The starting design is a nanobody modelled against a bacterial rhodanese domain-containing protein, with all three of its CDR loops touching the target. Every structure and binding outcome here is computed, and none has been measured.

Target sequence: MHKTISTEELKKKLDARGADFILVDVLSKEKYAARHVPGAKNIPETPDYAKTFEAALQVPKETEIAVYCSSSTCHASVRAADTLEKAGYTNVLHYKDGIAGWEQAGLAFTPAE

Starting nanobody, numbered sequentially rather than by an antibody scheme: QVQLVESGGSLVQPGGSLRLSCAASGRTYLINVVGWFRQAPGKEREFVAAIEWDGDSTNYADSAKGRFTLSRDNTKNTVYLQMNSLKPDDTAVYYCAAMRYGMASPRPEDYDYWGQGTQVTVSS

In CDR1, Tyr29 rests on target Ile22, Leu57 and Val59, Asn32 lies against target Gly39, and the backbones of Tyr29 and Ile31 hydrogen-bond to target Lys41. In CDR2, Glu52 hydrogen-bonds to target His36, and Asp54 forms a salt bridge with Lys41. CDR3 gathers around target Arg17, using Arg100, Tyr101, Asp110 and Asp112. All swaps are in the nanobody and are made on the template, the best design so far.

What does Asp54Gln + Asp112Glu do?

It is predicted to be tolerated, and the template stays. Gln54 trades the salt bridge with target Lys41 for packing and a hydrogen bond to the target's Asn42 backbone. Glu112 only grazes target Arg17, and Arg100 loses its bond to target Gly18. The new bond may offset these losses.

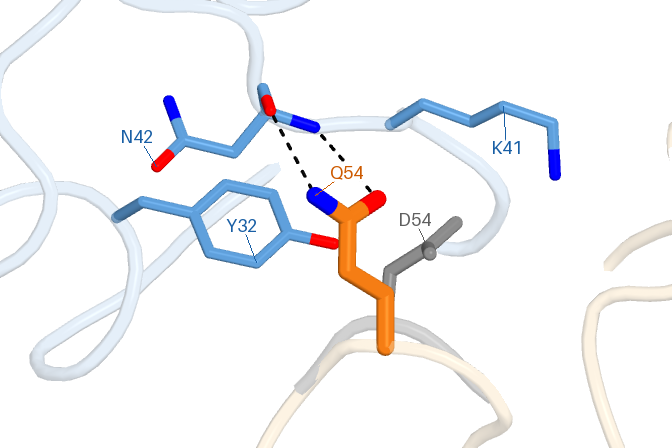
Asp54Gln beside Tyr32, Lys41 and Asn42, with the old side chain gray, the new one orange and target residues blue. Here and below, any dashes link polar atoms that lie close in one sampled model; the text counts only contacts that most of the models share.

How does Pro106Glu fare?

It is predicted to weaken binding, leaving the pose uncertain. Pro106 has no lasting target contact, so contacts offer no explanation. Its rigid ring may help shape CDR3.

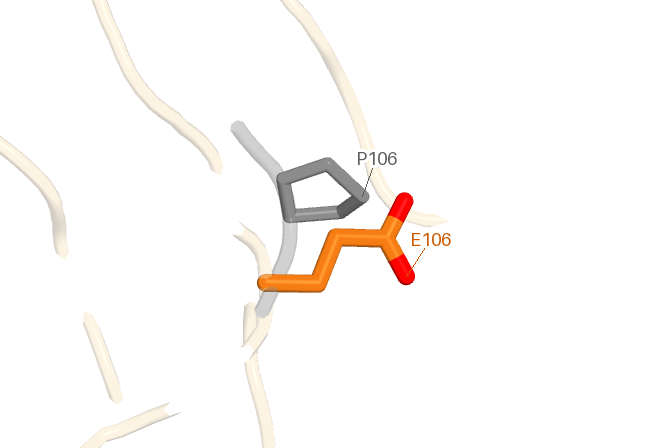
Pro106Glu, with no target residue near enough to draw.

What happens with Gly55Asp + Ser57Glu?

Predicted affinity decreases sharply, and no reliable pose emerges. In the template, Gly55 brushes target Tyr32 and Ser57 rests on target Pro111. Larger, charged side chains may crowd these spots, though either swap could be responsible.

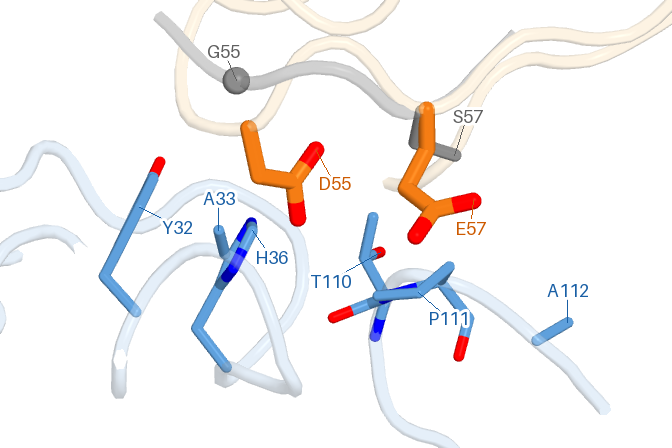
Gly55Asp + Ser57Glu overlaid on the template's pose, near target Tyr32, His36 and Pro111.

And Glu52Arg + Asp112Ala?

This pair is predicted to be very damaging, with no dependable placement. It replaces the acids that bond to target His36 and Arg17. Arginine reverses one charge and alanine deletes the other, plausibly making a poor match for those partners.

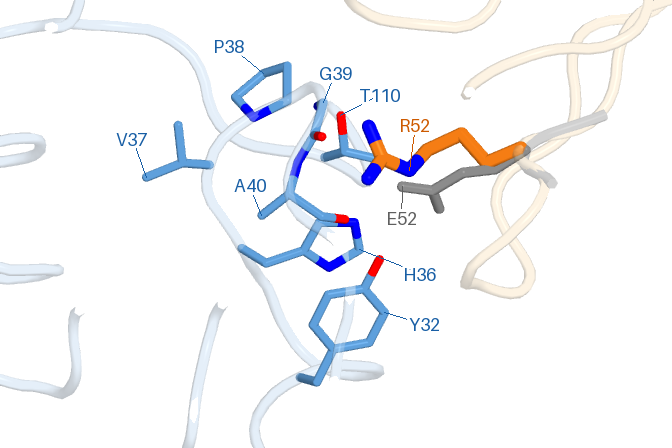
Glu52Arg overlaid on the template's pose, near target Tyr32, His36 and Thr110.

What comes of Tyr29Met + Ile31Gln?

It is predicted to impair binding severely, and the pose is doubtful. Flexible methionine may cover target Ile22, Leu57 and Val59 less well than a ring does. Both swaps might also disturb the backbone that bonds to target Lys41.

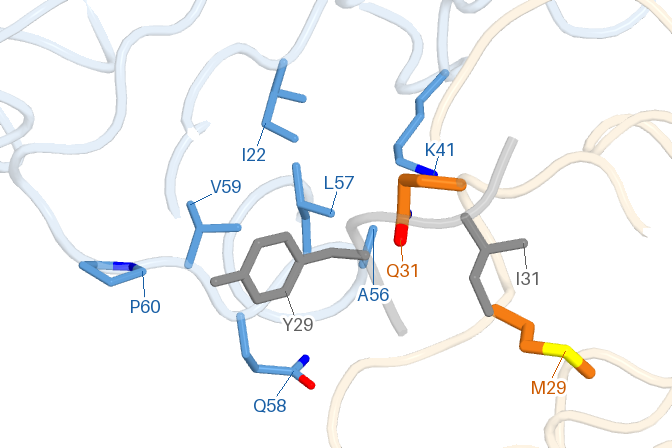
Tyr29Met + Ile31Gln overlaid on the template's pose, near target Ile22, Lys41, Leu57 and Val59.

How about Tyr29Phe + Arg100Tyr?

The variant is predicted to destabilize the complex and cannot be placed with confidence. Phe29 keeps the ring but lacks the hydroxyl. Arg100 hydrogen-bonds to the backbone of target Arg17, Gly18 and Ala19, a network that tyrosine probably cannot reproduce.

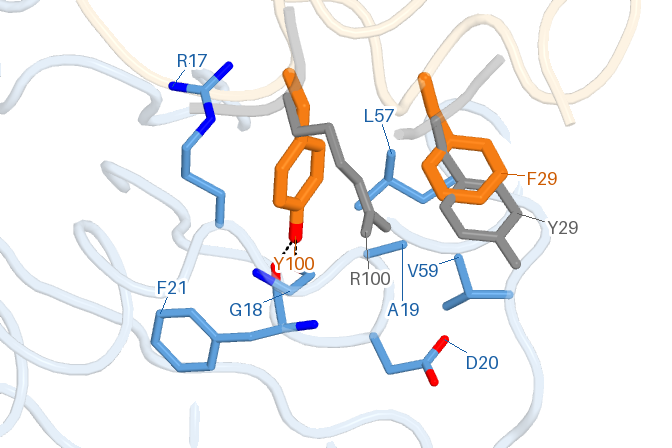
Tyr29Phe + Arg100Tyr near target Arg17, Gly18, Ala19, Leu57 and Val59.

What is the effect of Asp54Ser + Glu109Tyr?

Predicted affinity hardly moves, so neither swap is kept. Ser54 gives up the salt bridge and lightly touches target Tyr32, Ala40 and Lys41. Position 109 goes from grazing target Arg17 to no persistent contact, and Arg100 lets go of target Gly18. The bridge at 54 appears dispensable.

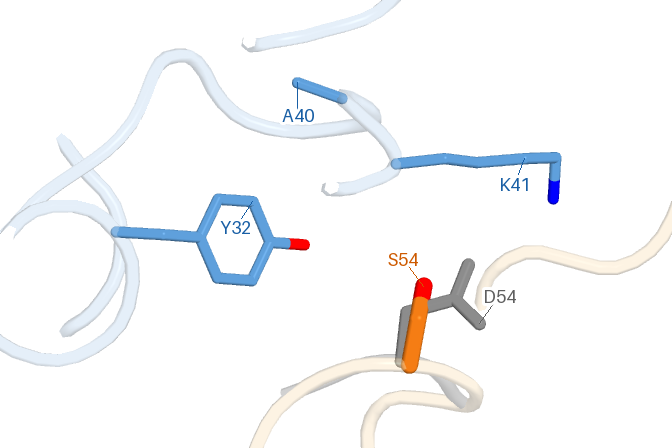
Asp54Ser beside target Tyr32, Ala40 and Lys41.

What about Asp54Ser + Met103Gly?

This is predicted to be tolerated, without displacing the template. Here Ser54 hydrogen-bonds to the target's Asn42 backbone. Met103's packing on target Pro38 and Ala112 shrinks to a faint touch on Pro38 and Thr110, suggesting that methionine contributes little.

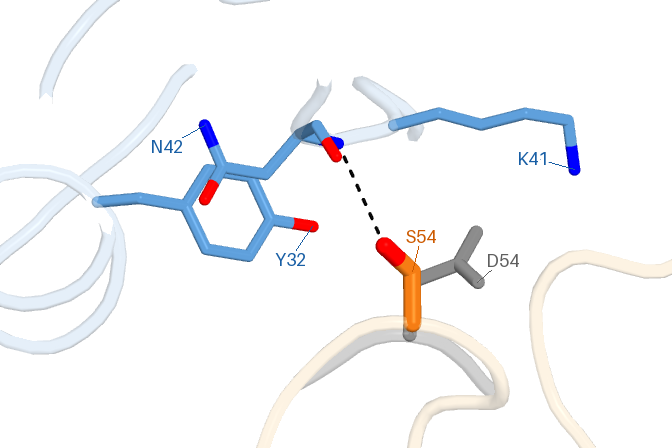
Asp54Ser beside target Tyr32, Lys41 and Asn42.

Where does Glu52Val + Tyr101Gly lead?

It is predicted to weaken binding greatly, with no trustworthy pose. Valine's side chain cannot hydrogen-bond to target His36. Glycine removes the side chain that lies on target Leu14 and Arg17 and bonds to the Phe21 backbone. Either loss could matter.

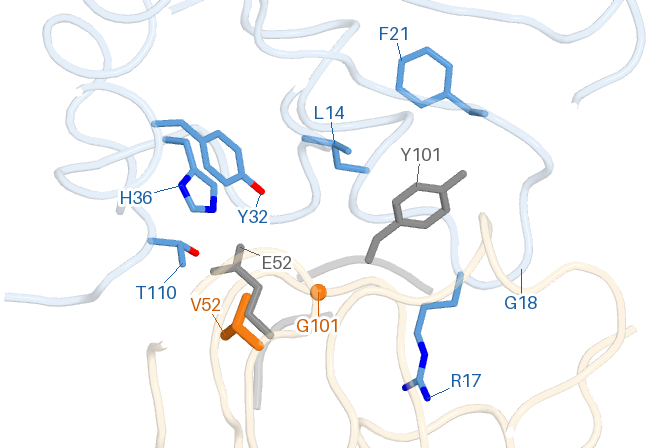
Glu52Val + Tyr101Gly near target Leu14, Arg17, Phe21 and His36.

How does Arg100Ile + Asp112Gln turn out?

Predicted affinity decreases, and the placement becomes unreliable. Isoleucine has no side-chain donors for the target backbone from Arg17 to Ala19, and glutamine has no charge to pair with Arg17. Together they probably loosen the hold on that loop.

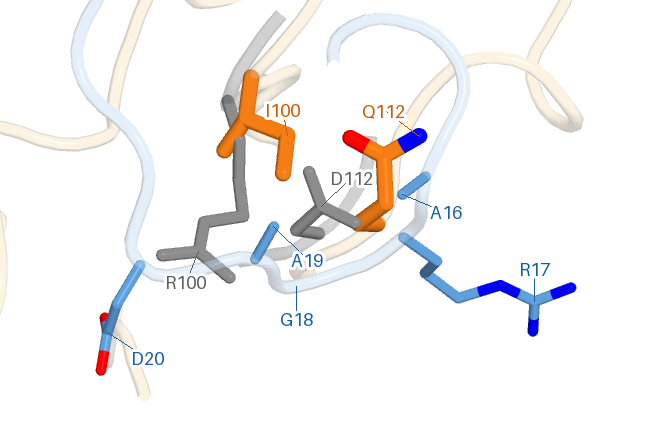
Arg100Ile + Asp112Gln near target Arg17, Gly18 and Ala19.

What follows from Asp54Ser + Tyr101Arg?

It is predicted to strengthen binding and becomes the template. Arg101 still packs on target Leu14, but hydrogen-bonds to the Leu14 and Ala16 backbone instead of Phe21. Arginine suits the free carbonyls at a helix end. Ser54 skims the target around Lys41, while Tyr29 gains packing on target Pro60 and Leu30 on target Asp20. Earlier Ser54 variants changed little, which points toward Arg101 without isolating it.

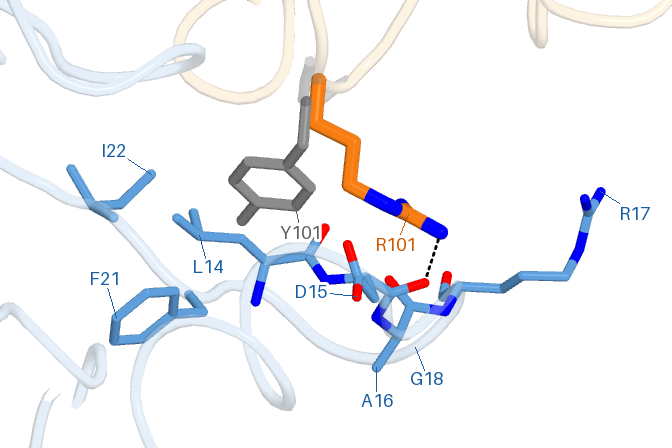
Tyr101Arg near target Leu14, Ala16, Arg17 and Phe21.

What does Tyr29Trp + Ser54Trp bring?

It is predicted to impair binding, and the pose is unsettled. Tyr29 now hydrogen-bonds to target Asp20 and nestles against Leu57, Val59 and Pro60. Tryptophan may fit poorly there, or in the space by target Lys41 that Ser54 occupies.

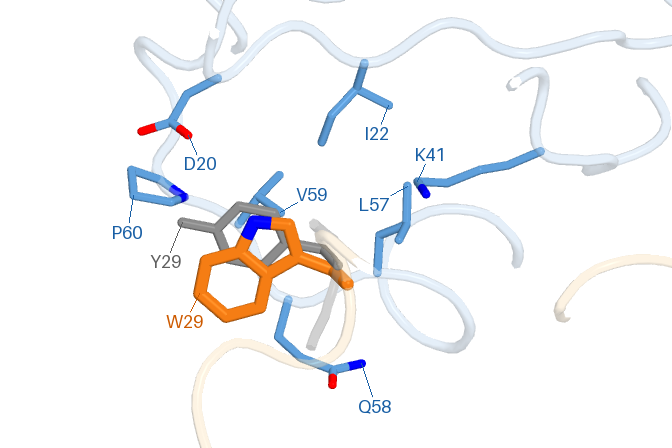
Tyr29Trp near target Asp20, Leu57, Val59 and Pro60.

And Ser54Leu by itself?

This swap is predicted to be highly damaging, yielding no convincing pose. Ser54 sits lightly against target Tyr32, Ala40, Lys41 and Asn42. Aspartate, glutamine and serine are all accommodated here, so the site seems to prefer a polar side chain.

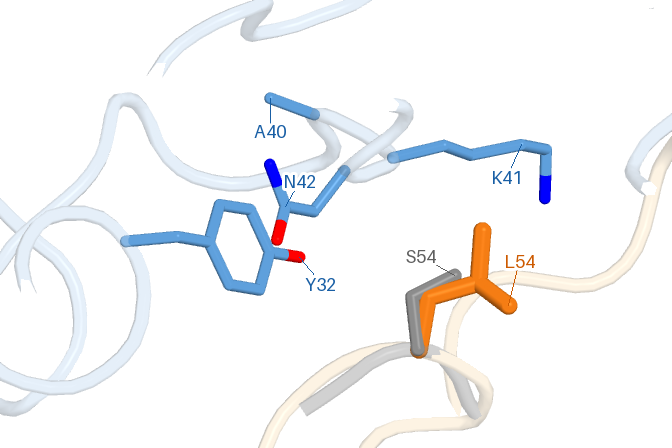
Ser54Leu overlaid on the template's pose, near target Tyr32, Lys41 and Asn42.

What happens with Met103Gln + Glu109Tyr?

Predicted affinity increases, and both swaps join the template. Gln103 only brushes target Pro38, where methionine packed, and Ala108. The backbones of Tyr109 and Asp110 gain hydrogen bonds to target Arg17. Meanwhile Tyr29 leaves target Leu57, and Arg101 leaves target Leu14 and comes close to the like charge of Arg17. A resettled CDR3 may outweigh those costs, but neither swap can be credited alone.

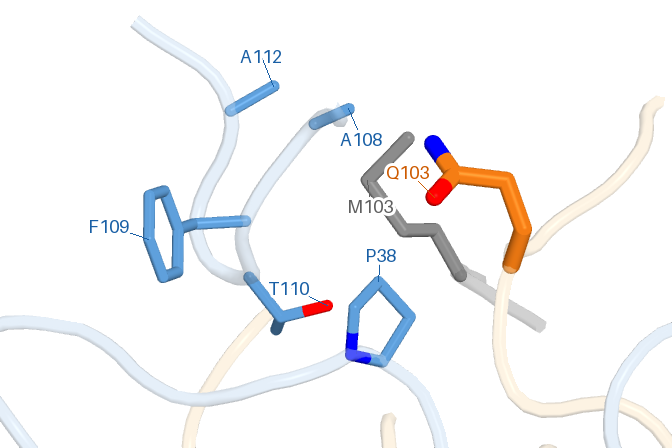
Met103Gln near target Pro38, Ala108 and Thr110.

How does Gly55Gln fare?

It is predicted to destabilize the complex markedly, leaving the pose in doubt. Gly55 makes only glancing contact with target Tyr32. There may be no room for a side chain, or the CDR2 turn may need glycine's backbone freedom.

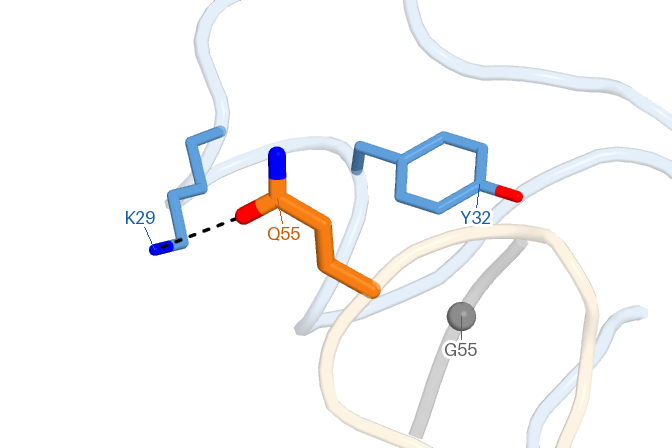
Gly55Gln near target Lys29 and Tyr32.

What about Gly55Ile + Asp110Gln?

Predicted affinity decreases steeply, with no secure placement. Asp110 bonds to target Arg17 through its backbone, which glutamine could in principle preserve. Branched isoleucine replacing the glycine beside target Tyr32 is the likelier cause, given the other swaps at 55.

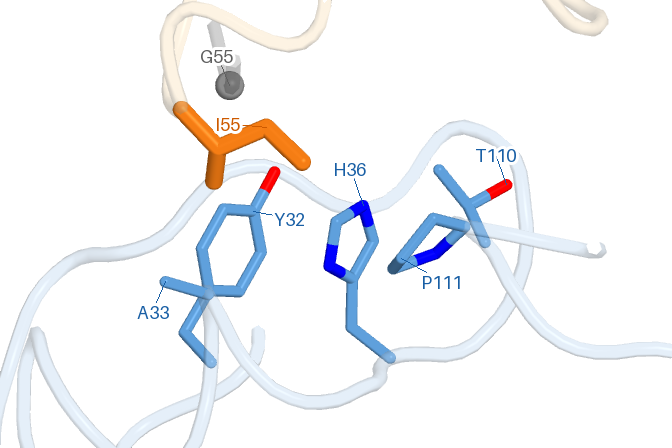
Gly55Ile near target Tyr32, His36 and Pro111.

What does Ala104Leu do?

It is predicted to improve binding and is carried forward. Neither alanine nor leucine holds a contact with the target, although Glu52 gains packing on target Thr110. Any benefit is presumably indirect, perhaps through the seating of CDR3.

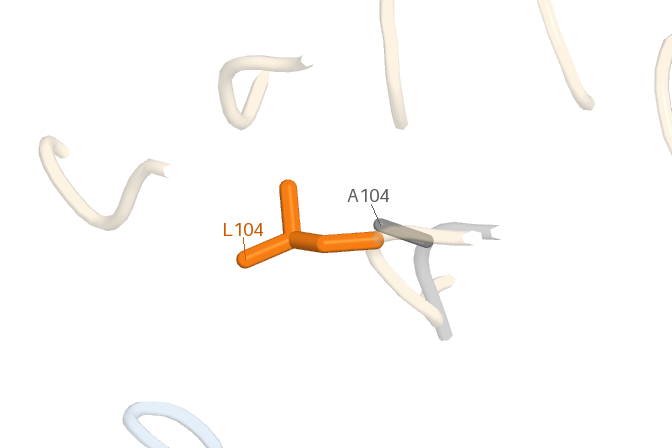
Ala104Leu, with no target residue within drawing range.

What comes of Arg101Leu + Tyr109Phe?

It is predicted to weaken binding substantially, so the template stands. Leu101 packs on target Leu14 instead of Asp15, and Phe109 keeps the backbone bond to target Arg17. Removing the like charge near Arg17 evidently does not compensate. Losing a positive charge beside Asp15, or the hydroxyl at 109, may be the cost.

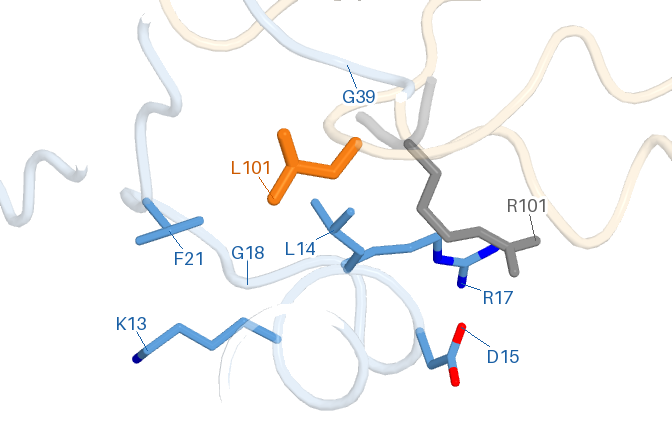
Arg101Leu near target Leu14, Asp15 and Arg17.

The best design carries Asp54Ser + Tyr101Arg + Met103Gln + Ala104Leu + Glu109Tyr. It is predicted to bind far better than the start, with a confidently modelled interface that also includes a salt bridge from Arg27 to target Asp20.

Final sequence: QVQLVESGGSLVQPGGSLRLSCAASGRTYLINVVGWFRQAPGKEREFVAAIEWSGDSTNYADSAKGRFTLSRDNTKNTVYLQMNSLKPDDTAVYYCAAMRRGQLSPRPYDYDYWGQGTQVTVSS

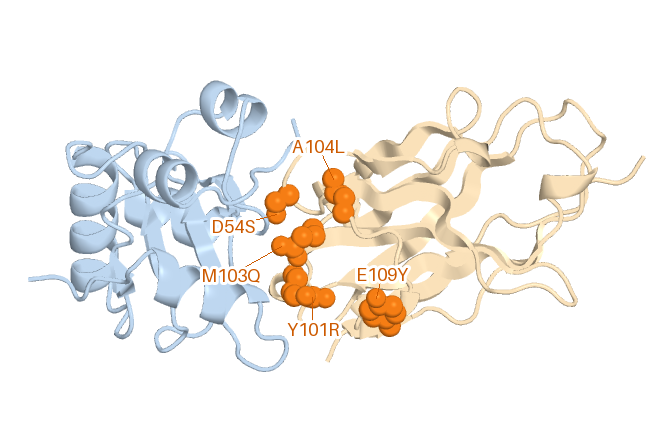
The whole final complex, with the target pale blue, the nanobody pale orange and the changed side chains as orange spheres.

The predictions favor a polar grip on the target loop around Arg17: nanobody Arg100 bonding to its backbone, Asp112 pairing with its charge, and the backbones of 109 and 110 adding hydrogen bonds. They favor Arg101 beside target Asp15, Tyr29 on target Val59 and Pro60, a CDR1 backbone that meets target Lys41, and Glu52 facing target His36. Much of this rests on paired swaps, so individual contributions remain uncertain.

Single swaps argue more directly for a polar residue at 54, glycine at 55, leucine at 104 and proline at 106, even though these have little or no target contact. The predictions disfavor large nonpolar groups at 54, added side chains at 55, and variants that strip the polar groups from 52, 100 or 101.